# Designing a minibinder against an Asp23/Gls24 family protein

A tyrosine in a loop is the one aromatic residue at this site on the target, an Asp23/Gls24 family envelope stress response protein from Actinomycetes. A proline-rich stretch follows it, and nearby runs an acidic loop with isoleucine and valine set among its aspartates. All structures and binding outcomes described here were computed, and none was measured.

Target sequence: MTGNPEPAGFGELADRIAQAARDCSGVADLAAGPSGNAGTYLPGRIVRGVVLRDTEVEIHVVARYGPPLPEVAAQVQRAVAPLVPGGAVHVAIDDIVDDTVDDTVDDTATPEPSPRADPG

Starting binder, 67 residues: SPPAWFIALIRIIERKIRKGELKLVIKILRRQMGVILEAEKTMGERTRRTPRAMYYQLLRRLKAALA

In silico complex, binder last:
Amino acid sequence: MTGNPEPAGFGELADRIAQAARDCSGVADLAAGPSGNAGTYLPGRIVRGVVLRDTEVEIHVVARYGPPLPEVAAQVQRAVAPLVPGGAVHVAIDDIVDDTVDDTVDDTATPEPSPRADPG
Amino acid sequence: SPPAWFIALIRIIERKIRKGELKLVIKILRRQMGVILEAEKTMGERTRRTPRAMYYQLLRRLKAALA
Repeated sequence: MTGNPEPAGFGELADRIAQAARDCSGVADLAAGPSGNAGTYLPGRIVRGVVLRDTEVEIHVVARYGPPLPEVAAQVQRAVAPLVPGGAVHVAIDDIVDDTVDDTVDDTATPEPSPRADPG
Repeated sequence: SPPAWFIALIRIIERKIRKGELKLVIKILRRQMGVILEAEKTMGERTRRTPRAMYYQLLRRLKAALA
């Protein structure tokens, strides 16, 4: 029993994948996909956002707005890859949320005055 | 062809504009400016504008579209 960590079931693997994705600093949460039903369906529960297939895993996340999105995708891929050795990891970003307090967004108000406004 | 993350970003922004979340859209665009510029280069865009000019142009178009 000790030393046999073969996947005991899809549920345990899905749970570990979900937690690894949530632990990524660029990820705010897992997401349900565009149709609202992405997940691993188990007796009595669903692991949202983790879709296990034969040769790949698809992970749907909500990204934080700060990091560049390609970096978020790469972060999740690196965190999940050890859990699915030899498998492909596909990351889908379903949404972006703001979980910081930053409301200084109007520094674009630099006026572009018309070169000449004088009626001549 | 555009990268998958860029397509996702555009779809997310469009949805947020429809929901009226303009402040968040501006924050997202400001934070993503560098990768947006690089994506435009790989898509063969003919723009010769600086990244800052592109960002301001995008903001103006978003504000106008939401009147």

In the starting model, the binder's helix 1 lay against target L69, P70 and D94 to I96, while helix 2 covered target Y65 to P70 and reached I96 and D98. Each round tested one replacement in the binder against the incumbent, the best design up to that point.

## Helices 1 and 2 along the acidic loop

The first round made I26F in helix 2, where the isoleucine had only grazed target V105. Predicted binding was essentially unchanged, and the starting design remained the incumbent. The binder shifted and the phenylalanine found no lasting partner, so the extra bulk apparently added nothing.

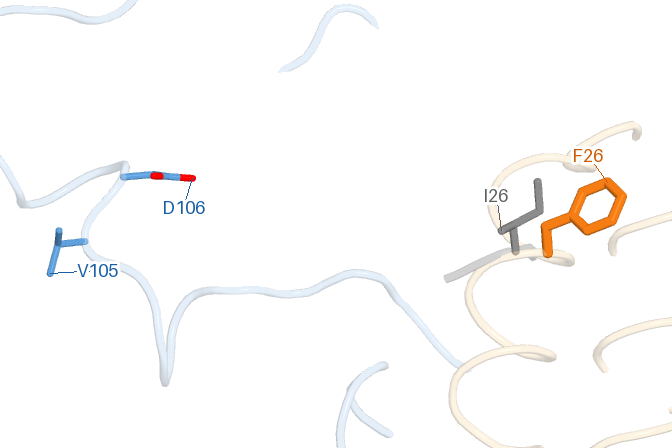
I26F near target V105 and D106, with the old side chain in gray, the new one in orange and target residues in blue. These views use one predicted model apiece and draw its polar contacts as dashes; a bond that most other predictions lack is treated as absent in the text.

I28L altered a helix 2 residue that rested against target I96. This variant was predicted to bind more weakly and was dropped. It could not be placed reliably on the target. Leucine matches isoleucine in size but branches farther from the backbone, which suggests that shape mattered here as well as hydrophobicity.

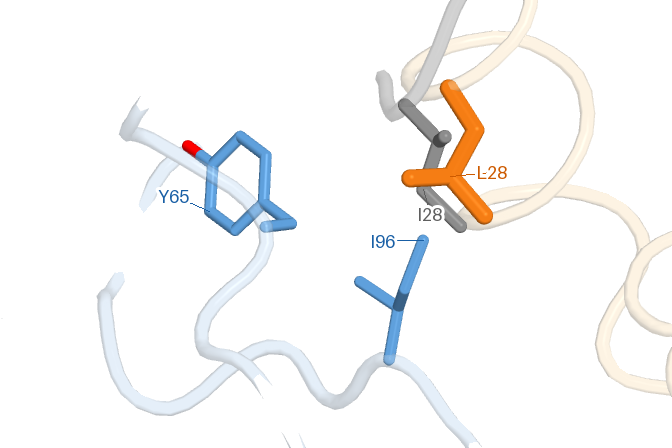
I28L laid onto the earlier design's pose, with target Y65 and I96.

I26R put a positive charge in place of the isoleucine that brushed target V105. It made no appreciable difference to predicted binding and was not kept. Despite the aspartates in that stretch of the target, the arginine formed no stable contact.

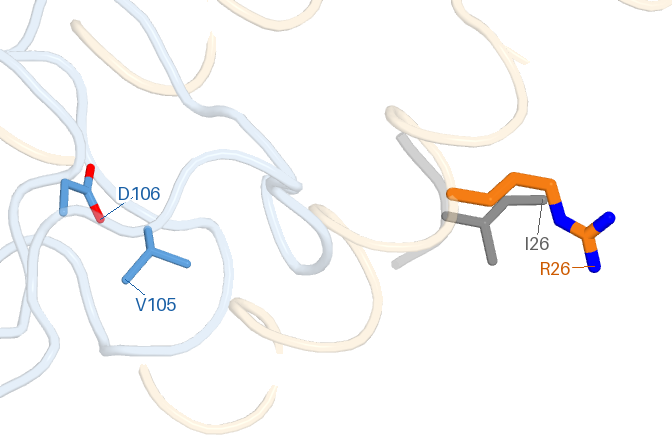
I26R near target V105 and D106.

In helix 1, R15K replaced an arginine that hydrogen-bonded to the backbone of target D94 and formed a salt bridge with D95. The variant was predicted to bind about as tightly as the incumbent, which stayed. Lysine only skimmed D95, so a positive charge near the aspartates may have been enough without arginine's exact geometry.

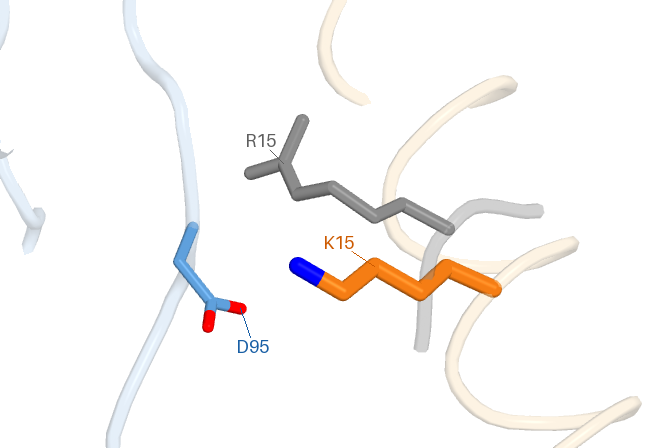
R15K beside target D95, with the old binder laid onto the new pose.

I12A shortened a helix 1 side chain that sat against target D94, D95 and I96. The result was predicted to bind far more weakly and was discarded. No dependable pose emerged, probably because a methyl group could not fill the space that isoleucine had occupied against the loop.

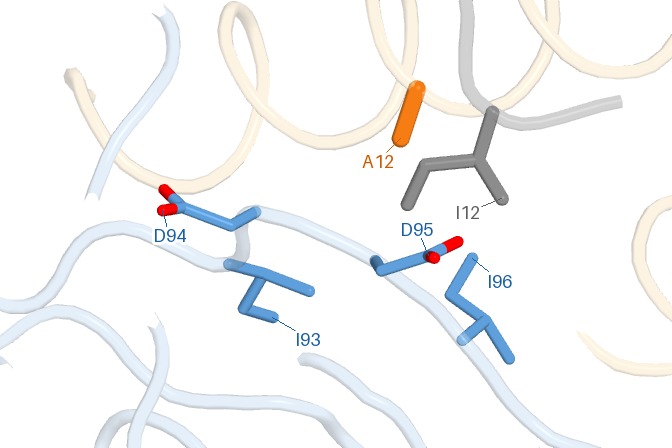
I12A with target I93, D94, D95 and I96.

K23D reversed the charge of a helix 2 lysine in slight contact with target D103. Predicted binding held level, and the incumbent stood. The aspartate made no persistent contact and was presumably too peripheral for repulsion to matter.

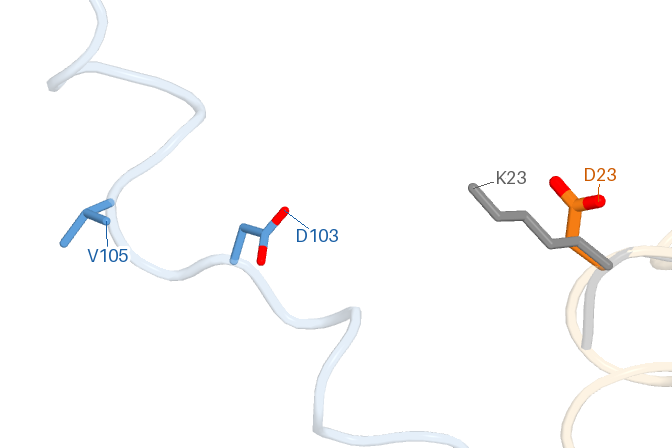
K23D near target D103 and V105.

## The tyrosine loop, the acidic loop and helix 3

R31H changed a helix 2 arginine that hydrogen-bonded to target Y65 and lay over Y65 and G66. The variant was predicted to bind about equally well and was not adopted. Histidine kept the packing but lost the hydrogen bond. As the pose moved, binder K16 settled against target I96 and binder L24 against V97, which may have offset that loss.

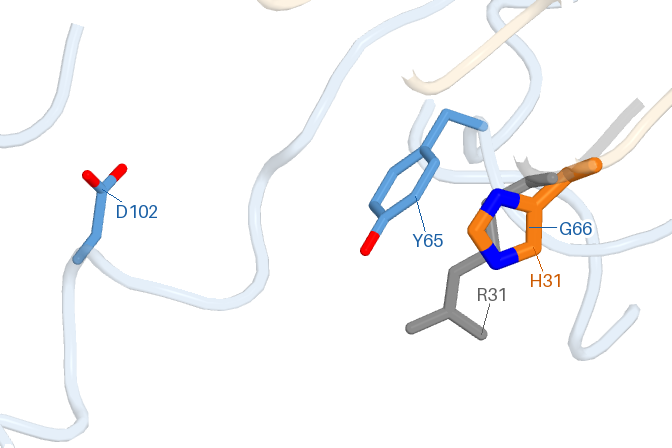
R31H with target Y65, G66 and D102.

I12H brought a polar ring to the position where isoleucine met target D94 to I96. Much weaker binding was predicted, and the replacement was rejected. As with alanine, the complex had no trustworthy pose. Together, the two variants suggested a need for nonpolar bulk that neither a small side chain nor a flat, polar one supplied.

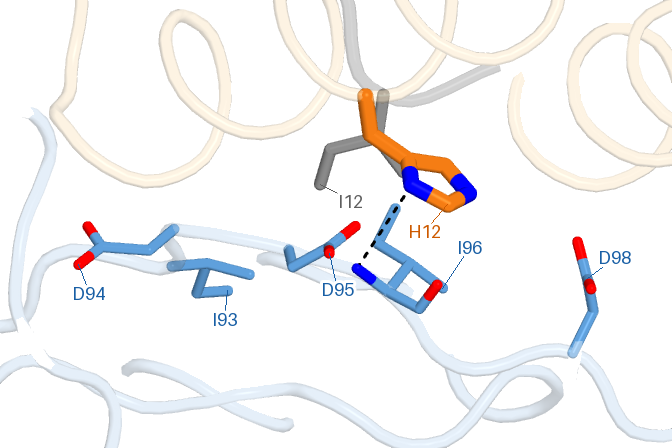
I12H with target I93, D94, D95, I96 and D98.

I28Y substituted an aromatic side chain for the helix 2 isoleucine resting on target I96. This design was predicted to bind far more weakly and was set aside. Its placement was uncertain, so no clash could be identified. A closely fitted space would explain both the cost of leucine and the greater cost of the bulkier tyrosine.

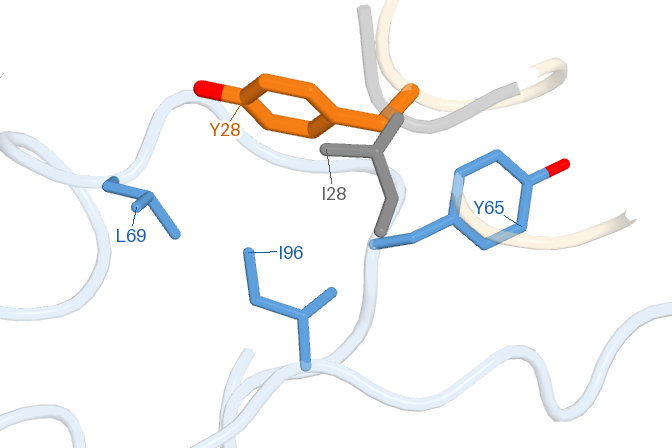
I28Y laid onto the earlier design's pose, with target Y65, L69 and I96.

R15Y exchanged the arginine bonded to target D94 and D95 for an uncharged ring. The variant was predicted to bind more weakly, leaving the incumbent in place. The pose shifted, and the tyrosine held no contact with the target. Since lysine had been tolerated, loss of the positive charge was a likely cause.

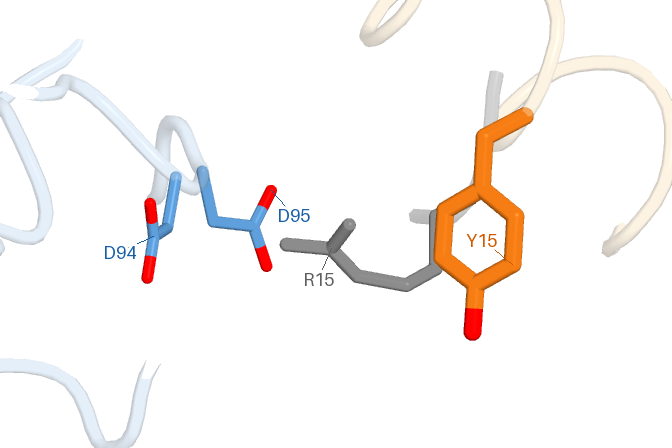
R15Y beside target D94 and D95.

K63R fell in helix 3, at a lysine with no regular target contact. Predicted binding hardly moved, and the replacement was not retained. The arginine likewise stayed clear of the target, as might be expected of a conservative swap outside the interface.

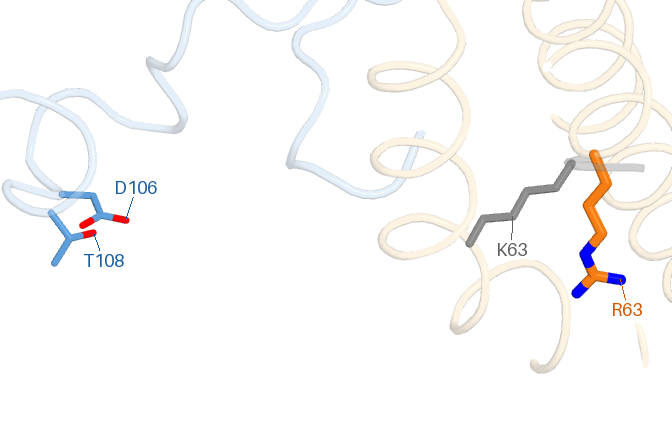
K63R with target D106 and T108.

R31F replaced the arginine that covered target Y65 and G66 and hydrogen-bonded to the tyrosine. Binding was predicted to be weaker, so the starting design continued as the incumbent. Phenylalanine still lay on both residues, in a shifted pose and without the hydrogen bond. Histidine had lost that bond at no evident cost, so the difference may have come from histidine's polarity or from the extra contacts that variant made elsewhere.

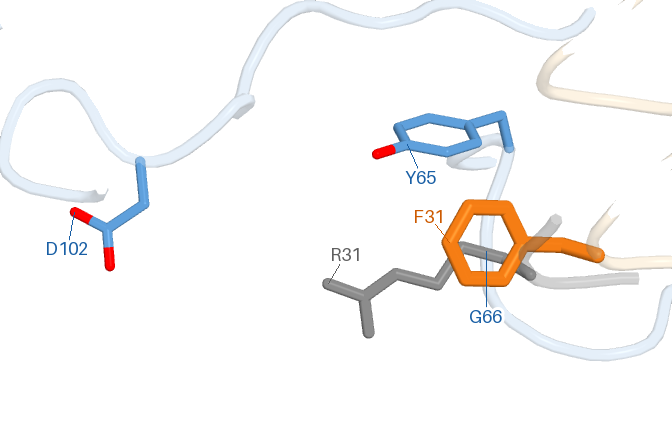
R31F with target Y65, G66 and D102.

## Helix 2 and the loop beyond it

E40M removed a negative charge from late in helix 2, where the glutamate had no consistent contact with the target. The variant was predicted to bind far more tightly and became the incumbent. The pose shifted, but methionine made no lasting contact either, so its contacts did not explain the gain. Less repulsion from an acidic target, or a better-supported binder fold, were possible reasons.

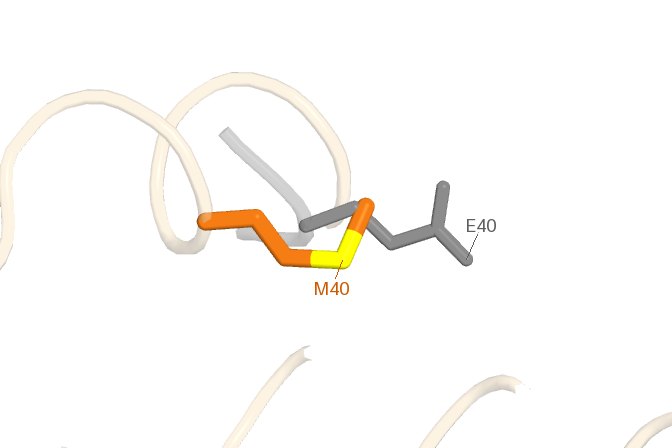
E40M, with no target residue close enough to be drawn.

On that background, L24F enlarged a helix 2 leucine that only lightly touched target I96 and D98. The new design was predicted to bind more tightly and took over as the incumbent. Phenylalanine nestled against target Y65, I96, V97 and D98. Its broad ring probably filled a space between the tyrosine and the acidic loop that leucine had left partly open.

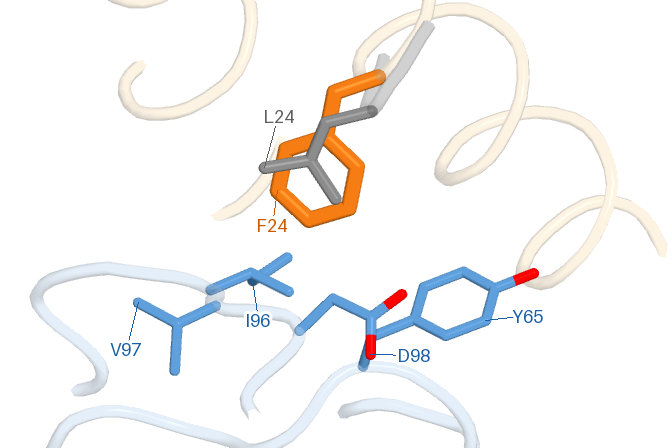
L24F with target Y65, I96, V97 and D98.

Q32L replaced a helix 2 glutamine that hydrogen-bonded to the backbone of target P67 and L69 and leaned on P68. Far weaker binding was predicted, and the glutamine was kept. Leucine made no sustained contact, and the binder moved: its W5, I28 and R31 came away from target L69, I96 and G66, respectively. New contacts from binder L22 and K23 to target D103, including hydrogen bonds from the binder's backbone, did not compensate. The glutamine's amide had probably anchored the helix through bonds that leucine's side chain cannot form.

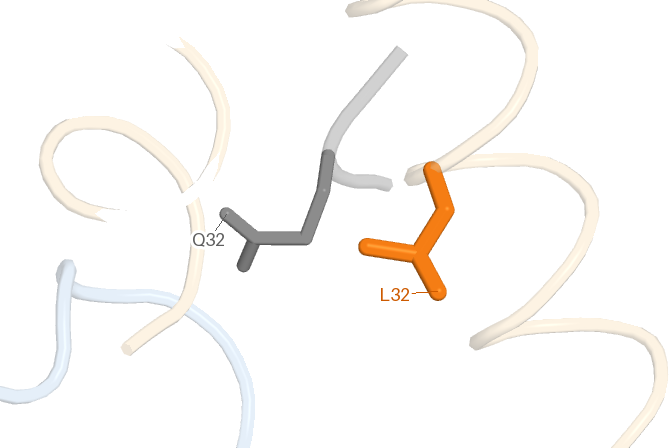
Q32L with the old binder laid onto the new pose and no target residue close enough to be drawn.

M43S placed a small polar residue in the loop after helix 2, where methionine had not engaged the target. This variant was predicted to bind more tightly and became the incumbent. Serine also stayed off the target, leaving the gain unexplained by contacts, though it may have suited the loop's conformation better.

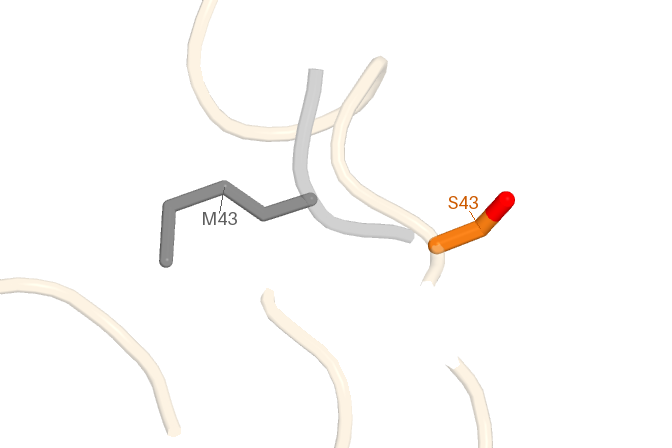
M43S, with no target residue near enough to be drawn.

## The complete interface

The best design carried E40M, L24F and M43S. It was predicted to bind far more tightly than the starting binder, with a confidently modelled interface.

Final binder: SPPAWFIALIRIIERKIRKGELKFVIKILRRQMGVILEAMKTSGERTRRTPRAMYYQLLRRLKAALA

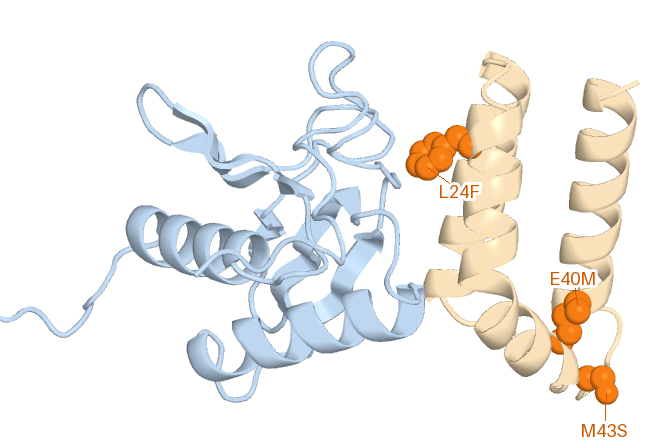
The whole final complex, with the target in pale blue, the binder in pale orange and the side chains that differ from the start as orange spheres.

The predictions favored well-fitted nonpolar side chains around target I96: isoleucine at binder positions 12 and 28, and phenylalanine at 24, reaching across to target Y65. They also favored glutamine at 32 for the target's backbone at P67 and L69, a positive residue at 15 near target D95, and arginine or histidine at 31 over target Y65.

Binder W5, A8, L9 and V35 supplied further packing on target P68 to P70 and I93, while binder K16 and K27 formed salt bridges with target D95 and D98. None of these was varied, so their individual importance remained untested. Away from the target, the predictions preferred methionine at 40 and serine at 43, whereas the replacements tried at 23, 26 and 63 made little difference.

The changes to avoid, on these predictions, were alanine or histidine at binder position 12, leucine or tyrosine at 28, tyrosine at 15, phenylalanine at 31, and giving up the hydrogen-bonding amide at 32.